Client: The target is intracellular septation protein A from Gammaproteobacteria.

Target sequence: MSTNMVVYINDSRRIEFDRGSSLPGQVRHRLEALDLELARGVELPQGRIDTPTTEQKAHFAIEQLLNQLTREAGDSAVASLWCAYVATRLPALAAIRVAETAEGFEVDLQFD

Starting minibinder sequence: FPREGRYVLRIRQGDGELALIFEADPDRREMTLTIYPSKMPFARALAEEFEALMRRLSPEYRVRVIRLN

Consultant: All structures and effects on binding described here are computed predictions, not laboratory measurements.

Client: In the first trial, does R10D/Q13M help or hurt the binder?

Consultant: It hurts predicted binding. In the binder's first strand, Arg10 reverses charge and Gln13 becomes hydrophobic. Neither the start nor the variant is placed reliably on the target, so contacts cannot explain the loss.

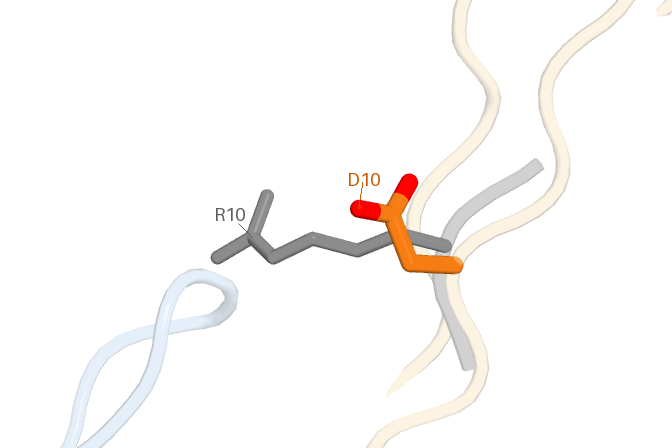
R10D, with the old binder laid onto the new pose; old side chains are gray, new ones orange and target residues blue, though none is near enough to appear here. In every panel, a dashed line is a polar contact in that particular model; the text goes by what most predictions agree on, which may be fewer bonds.

Client: Is binding lower or higher after V8Q/L57Q?

Consultant: Lower than for the start, by prediction. Glutamine replaces two hydrophobic binder residues, Val8 in the first strand and Leu57 in the helix. That could weaken packing, but the docking remains too uncertain to tell.

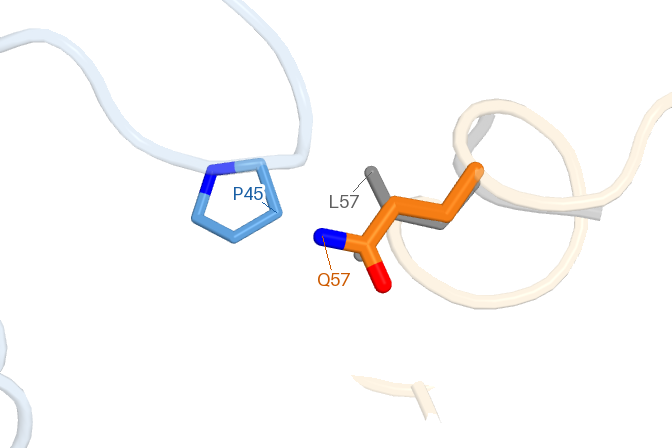
L57Q near target Pro45, with the old binder laid onto the new pose.

Client: True or false: relative to the start, F1I/Y7F/R10K would favor binding.

Consultant: False; predicted binding is about the same. These binder edits are conservative: loop position 1 stays hydrophobic, while strand positions 7 and 10 stay aromatic and positive, respectively. No dependable binding arrangement emerges, and the edits are dropped.

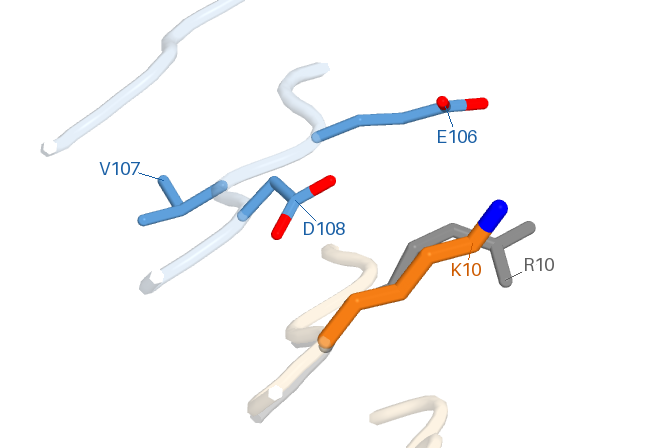
R10K beside target Glu106, Val107 and Asp108.

Client: Tell me if F1R/R3D compromises binding.

Consultant: Yes, it is predicted to. The binder's opening loop trades an aromatic ring for a positive charge at position 1 and turns negative at position 3. There are no trustworthy contacts to supply a reason.

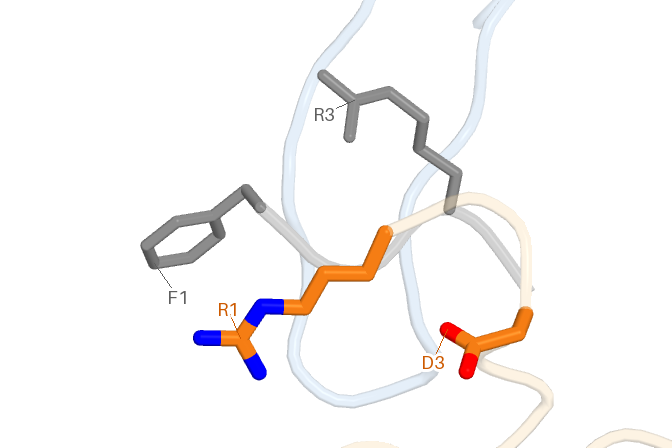
F1R/R3D, with the old binder laid onto the new pose and no target residue close enough to draw.

Client: Could you say whether the binder attaches better after L9Y/L57F?

Consultant: No, it is expected to attach less well. Leucines in its first strand and helix become bulkier aromatics. They may fit poorly, but the binder's position on the target is still unresolved.

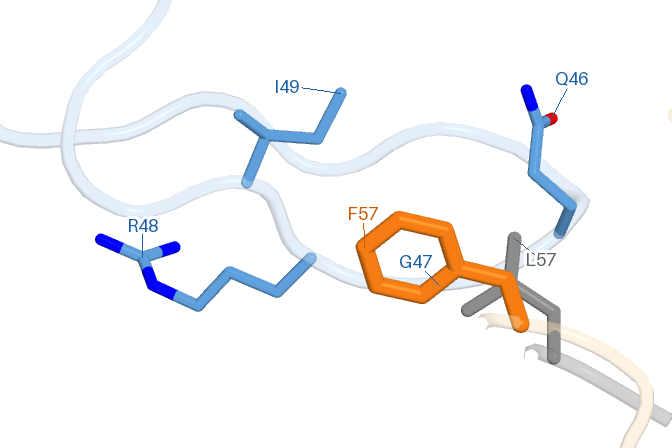
L57F with target Gln46, Gly47, Arg48 and Ile49.

Client: Does F1N/Y7V/I11D help or hurt?

Consultant: It hurts, in the prediction. The binder loses rings at loop position 1 and strand position 7, and strand residue Ile11 becomes charged. Aspartate generally suits strands poorly, though no single edit can be blamed and the docking stays unsettled.

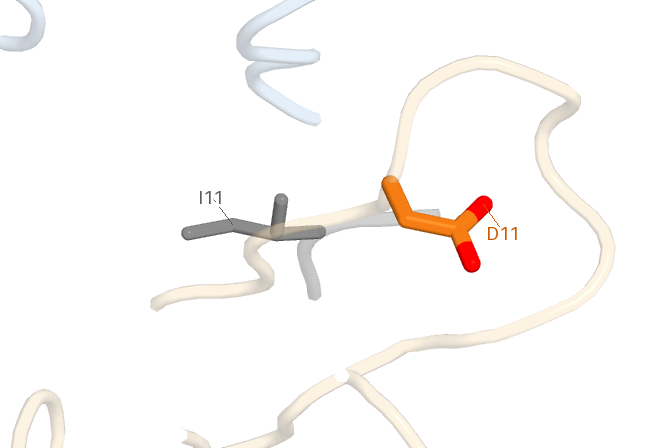
I11D, with the old binder laid onto the new pose and no target residue within drawing range.

Client: Is binding lower or higher after Y7I/L9F?

Consultant: Lower, as computed. The binder's first strand loses a ring at position 7 and gains one at position 9. Neither version has a reliable interface to explain this, and the start remains the best design so far.

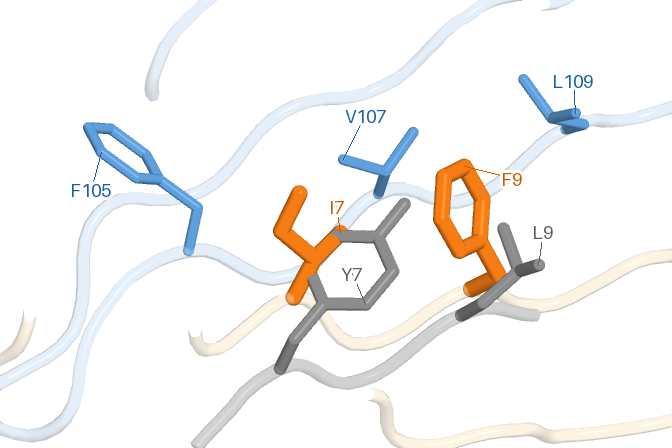
Y7I/L9F beside target Phe105, Val107 and Leu109.

Client: True or false: relative to the best design so far, F1A/E4R would favor binding.

Consultant: True, and the predicted gain is large. The binder now takes a defined position on the target. In its opening loop, Ala1 only grazes target Gly47 and Arg4 has no lasting partner, so direct contacts do not explain the gain. Removing the ring or reversing the charge may matter indirectly. Both edits carry forward.

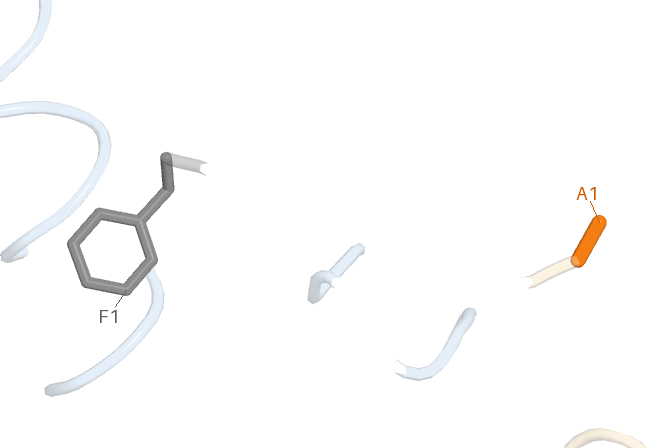
F1A, with the old binder laid onto the new pose and no target residue near enough to show.

Client: Tell me if A1M/P59D/L68E compromises binding.

Consultant: It doesn't; it greatly strengthens predicted binding, and all three edits are kept. Binder Met1 brushes target Asn67 instead of Gly47, while helix position 59 and loop position 68 make no steady target contact before or after.

The binder also shifts. Its Arg3 and Tyr7 leave target Pro45, Arg3 settles against target Phe105, and binder Arg6 forms backbone hydrogen bonds with target Glu103 and Phe105. This strand pairing plausibly contributes, but which edit brings it about is unclear.

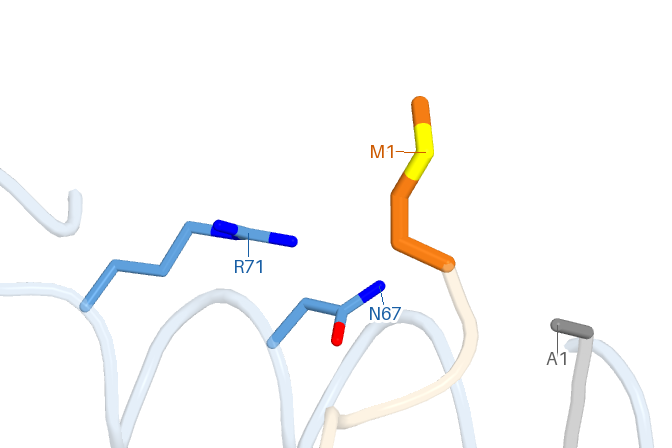
A1M near target Asn67 and Arg71, with the old binder laid onto the new pose.

Client: Could you say whether the binder attaches better after R3E/P26Y/E49L?

Consultant: No, it is predicted to attach far less well. Binder Glu3 loses arginine's hydrogen bond to target Thr70 and its contact with Phe105. In the binder's helix, Leu49 rests against target Gln56 and His59 but cannot keep glutamate's hydrogen bond to His59. Binder loop position 26 stays off the interface. Elsewhere, the salt bridge to target Asp108 passes from binder Arg12 to Arg10, and binder Met40 leaves target Phe111. This trial alone cannot separate the causes.

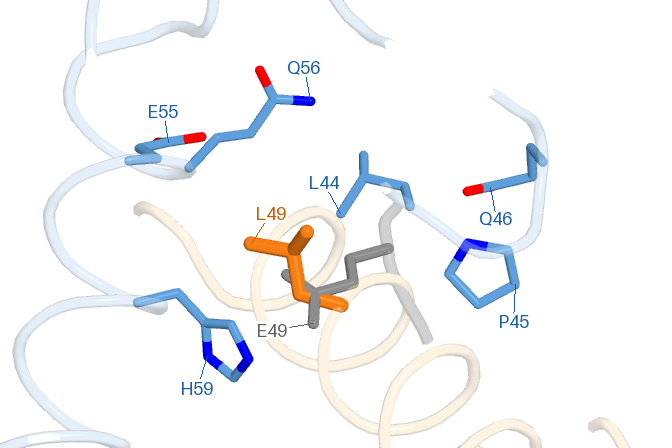
E49L among target Gln46, Glu55, Gln56 and His59.

Client: Does R3G/Q13N/M40N help or hurt?

Consultant: Neither, by prediction, so it is not kept. Binder Gly3 gives up target Thr70 and Phe105, while a backbone hydrogen bond to target Gln110 moves from binder Gly14 to Asn13. Binder loop residue Asn40 lies against target Phe111 as methionine does, suggesting that this contact does not require a hydrophobic side chain.

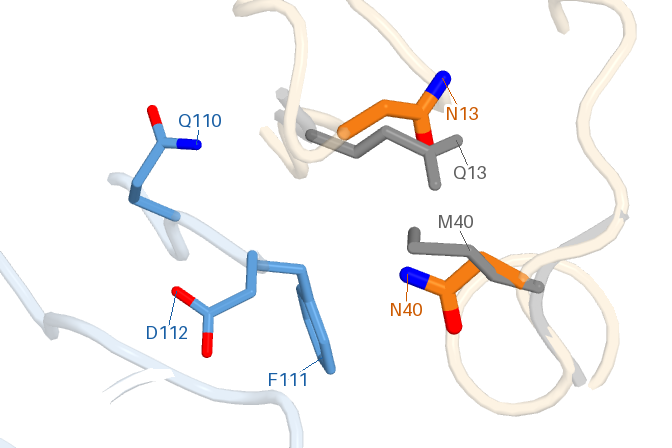
Q13N/M40N beside target Gln110, Phe111 and Asp112.

Client: Is binding lower or higher after E49D/L53D?

Consultant: Lower, as modelled. On the binder's helix, the shorter Asp49 loses target His59 and hydrogen-bonds to Gln46 and Gln56 instead. Binder Asp53 still meets target Pro45 and Gln46, but puts a charge where leucine covers the nonpolar proline ring. Either change could be costly.

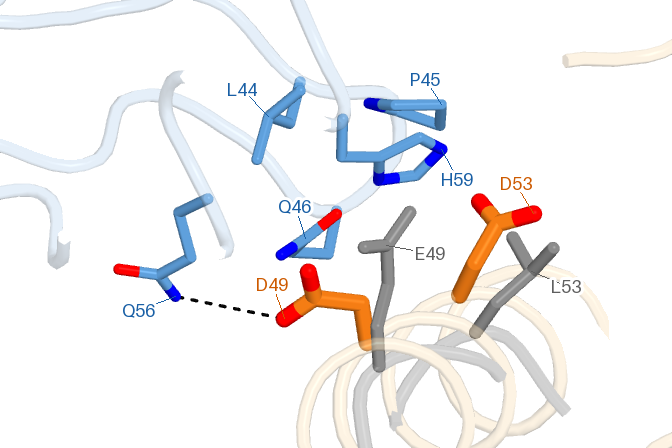
E49D/L53D with target Pro45, Gln46, Gln56 and His59.

Client: True or false: relative to the best design so far, R3E/E49L would favor binding.

Consultant: False; predicted binding is essentially unaffected, and the pair is dropped. Binder Glu3 again loses target Thr70 and Phe105. Binder Leu49 nestles among target Leu44, Gln46, Gln56 and His59, perhaps offsetting its lost hydrogen bond.

Only P26Y separates this variant from the much poorer R3E/P26Y/E49L, which implicates losing binder Pro26, at least in that combination. Its rigid ring may shape a loop away from the interface.

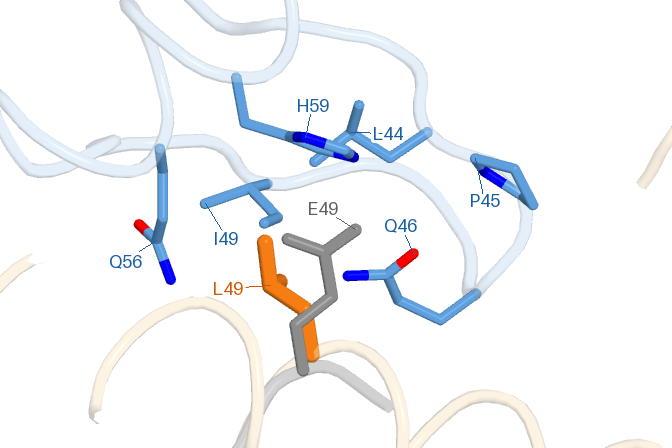
E49L among target Leu44, Gln46, Gln56 and His59.

Client: Tell me if K39R/E68L compromises binding.

Consultant: Yes, severely in the prediction, and the binder no longer docks in any dependable way. Its loop residues Lys39 and Glu68 have no steady target partners beforehand, so contacts do not explain this. E68L restores the starting leucine, but its effect cannot be separated from that of K39R.

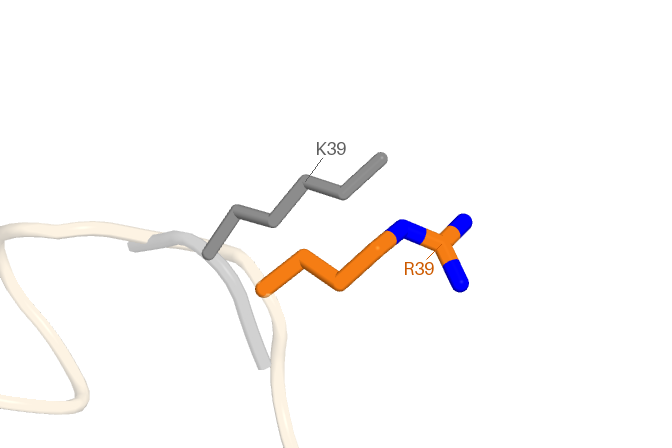
K39R, with the variant laid onto the earlier design's pose and no target residue close enough to draw.

Client: Could you say whether the binder attaches better after E49S/A52G?

Consultant: No, it is expected to attach about as before, and neither edit is kept. In its helix, Ser49 hydrogen-bonds to target Gln46 but loses His59. Binder Gly52 only skims Gln46, and binder Leu53 and Arg56 let go of it. New contacts may compensate, including binder Leu9 with target Val107 and binder Phe42 with target Ile62.

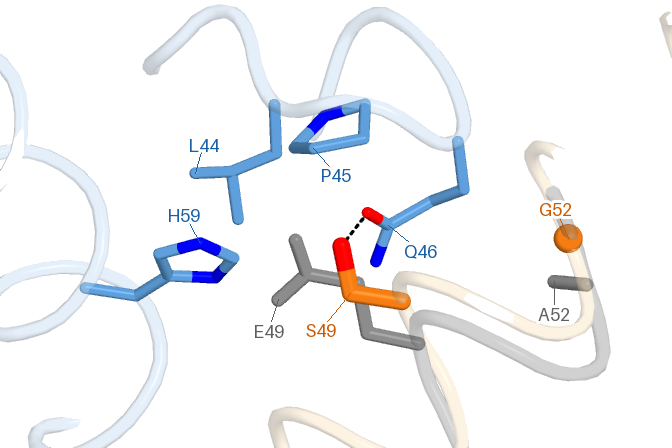
E49S/A52G near target Leu44, Pro45, Gln46 and His59.

Client: Does L9R/L46F/E49R help or hurt?

Consultant: It hurts predicted binding badly, despite new contacts. Binder Arg9 forms a salt bridge with target Glu63, binder Phe46 reaches target Leu109 as well as His59, and binder Arg49 hydrogen-bonds to target Gln46 instead of His59. However, target Phe105 loses its backbone bonds to binder Arg6 and Val8 and its contact with binder Tyr7. Fraying the paired strands probably outweighs the gains.

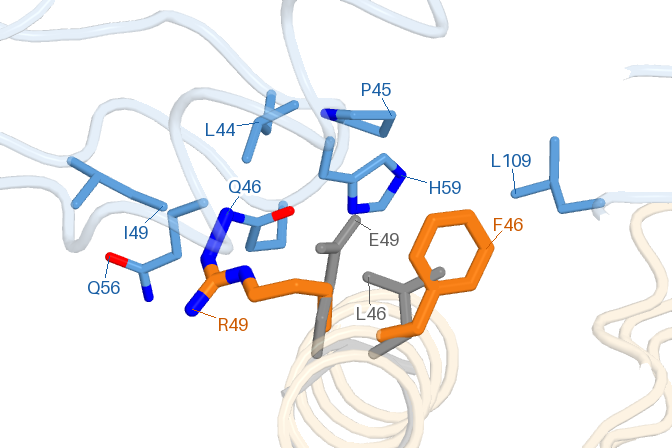
L46F/E49R with target Gln46, Gln56, His59 and Leu109.

Client: Is binding lower or higher after L9M/F42S/L46F?

Consultant: Far lower, as computed. Phe42 in the binder's helix fills a pocket made by target Glu55, His59, Leu90, Leu109 and Phe111; serine offers only a hydrogen bond to the backbone of target Asp112. Binder Phe46 takes over much of the pocket and binder Met9 sits more snugly on target Val107 and Leu109, apparently without making up the loss. Removing Phe42 is a plausible cause, though it is not isolated.

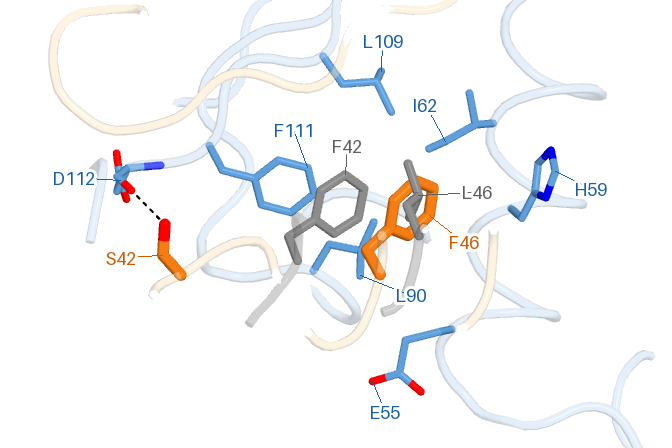
F42S/L46F with target His59, Leu90, Leu109, Phe111 and Asp112, the old binder laid onto the new pose.

Client: True or false: relative to the best design so far, R3K/R12Y/M40I would favor binding.

Consultant: False; modelled binding hardly changes, so nothing carries forward. In the binder's strand, Tyr12 keeps arginine's backbone bonds and still lies across target Asp108 and Gln110. Binder Arg10 takes over the salt bridge to Asp108, which may cushion the change. In the binder's loops, Ile40 stays against target Phe111, while Lys3 loses target Thr70 and Phe105.

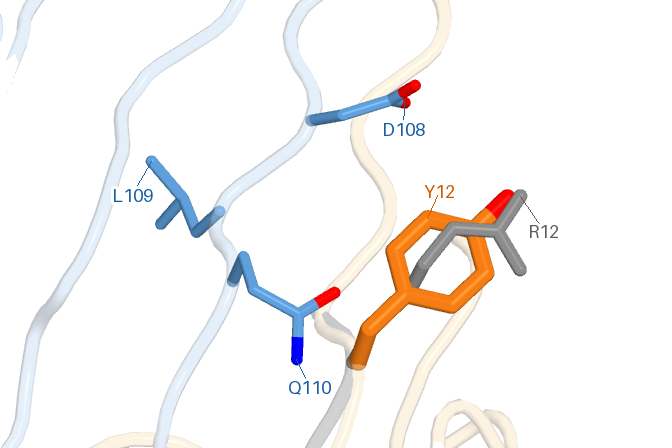
R12Y beside target Asp108, Leu109 and Gln110.

Client: Tell me if R4K/R12A/L46H compromises binding.

Consultant: Yes, the predicted loss is large. Binder Ala12 keeps its backbone bonds but loses the side-chain contacts with target Asp108 and Gln110, although binder Arg10 again picks up the salt bridge. Binder His46 meets target Glu55 and Phe111 rather than His59, and binder Phe42 loses target Glu55 and His59. Binder Lys4 drops a faint contact with target Gly104. Thinner strand packing and a disturbed helix could both contribute.

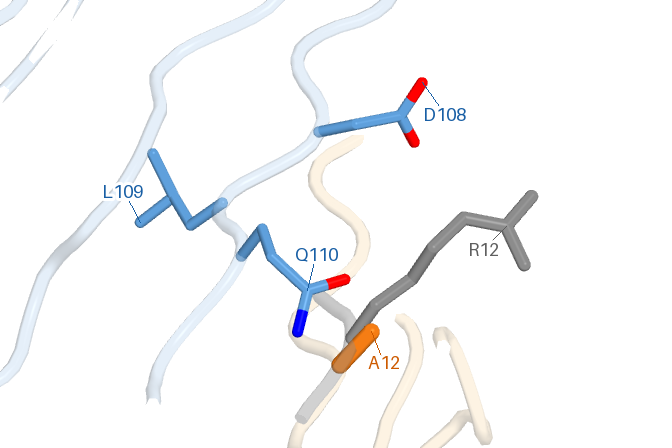
R12A beside target Asp108, Leu109 and Gln110.

Client: Which design is best overall?

Consultant: The one produced by F1A/E4R and then A1M/P59D/L68E. It differs from the start by F1M/E4R/P59D/L68E, is predicted to bind far better, and has a confidently modelled interface.

Final sequence: MPRRGRYVLRIRQGDGELALIFEADPDRREMTLTIYPSKMPFARALAEEFEALMRRLSDEYRVRVIREN

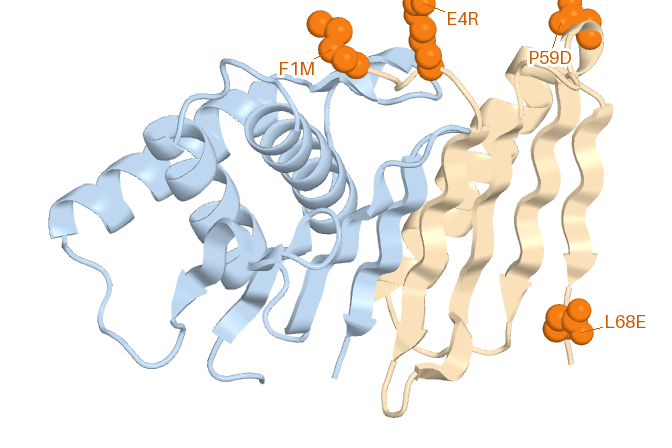
The whole final complex, with the target pale blue, the binder pale orange and side chains that differ from the start as orange spheres.

Client: What does this target want from a binder?

Consultant: The predictions favor a strand that pairs with the target from Glu103 to Phe111, through the backbones of binder Arg6, Val8, Arg10, Arg12 and Gly14. The arginines complement target Glu106 and Asp108, while binder Tyr7 covers target Phe105 and hydrophobic Ile11 meets target Leu109 and Phe111. At binder position 12, size may matter more than charge, since a tyrosine variant holds up and an alanine variant does not, though both carry other edits.

They also favor a helix alongside, with aromatic Phe42 in the pocket by target Leu90, Leu109 and Phe111, Leu46 against target His59, and nonpolar Leu53 over target Pro45. Binder position 49 accommodates glutamate, leucine or serine in some combinations, and positions 3 and 40 also tolerate variety.

The predictions argue against combinations that loosen the strand pairing, shrink binder Phe42, put a ring at position 46 or place aspartates at 49 and 53. Residues outside the interface deserve care too: the favored binder keeps Pro26 and Lys39, and its Met1, Arg4, Asp59 and Glu68 arrive with large predicted gains while making little or no contact with the target.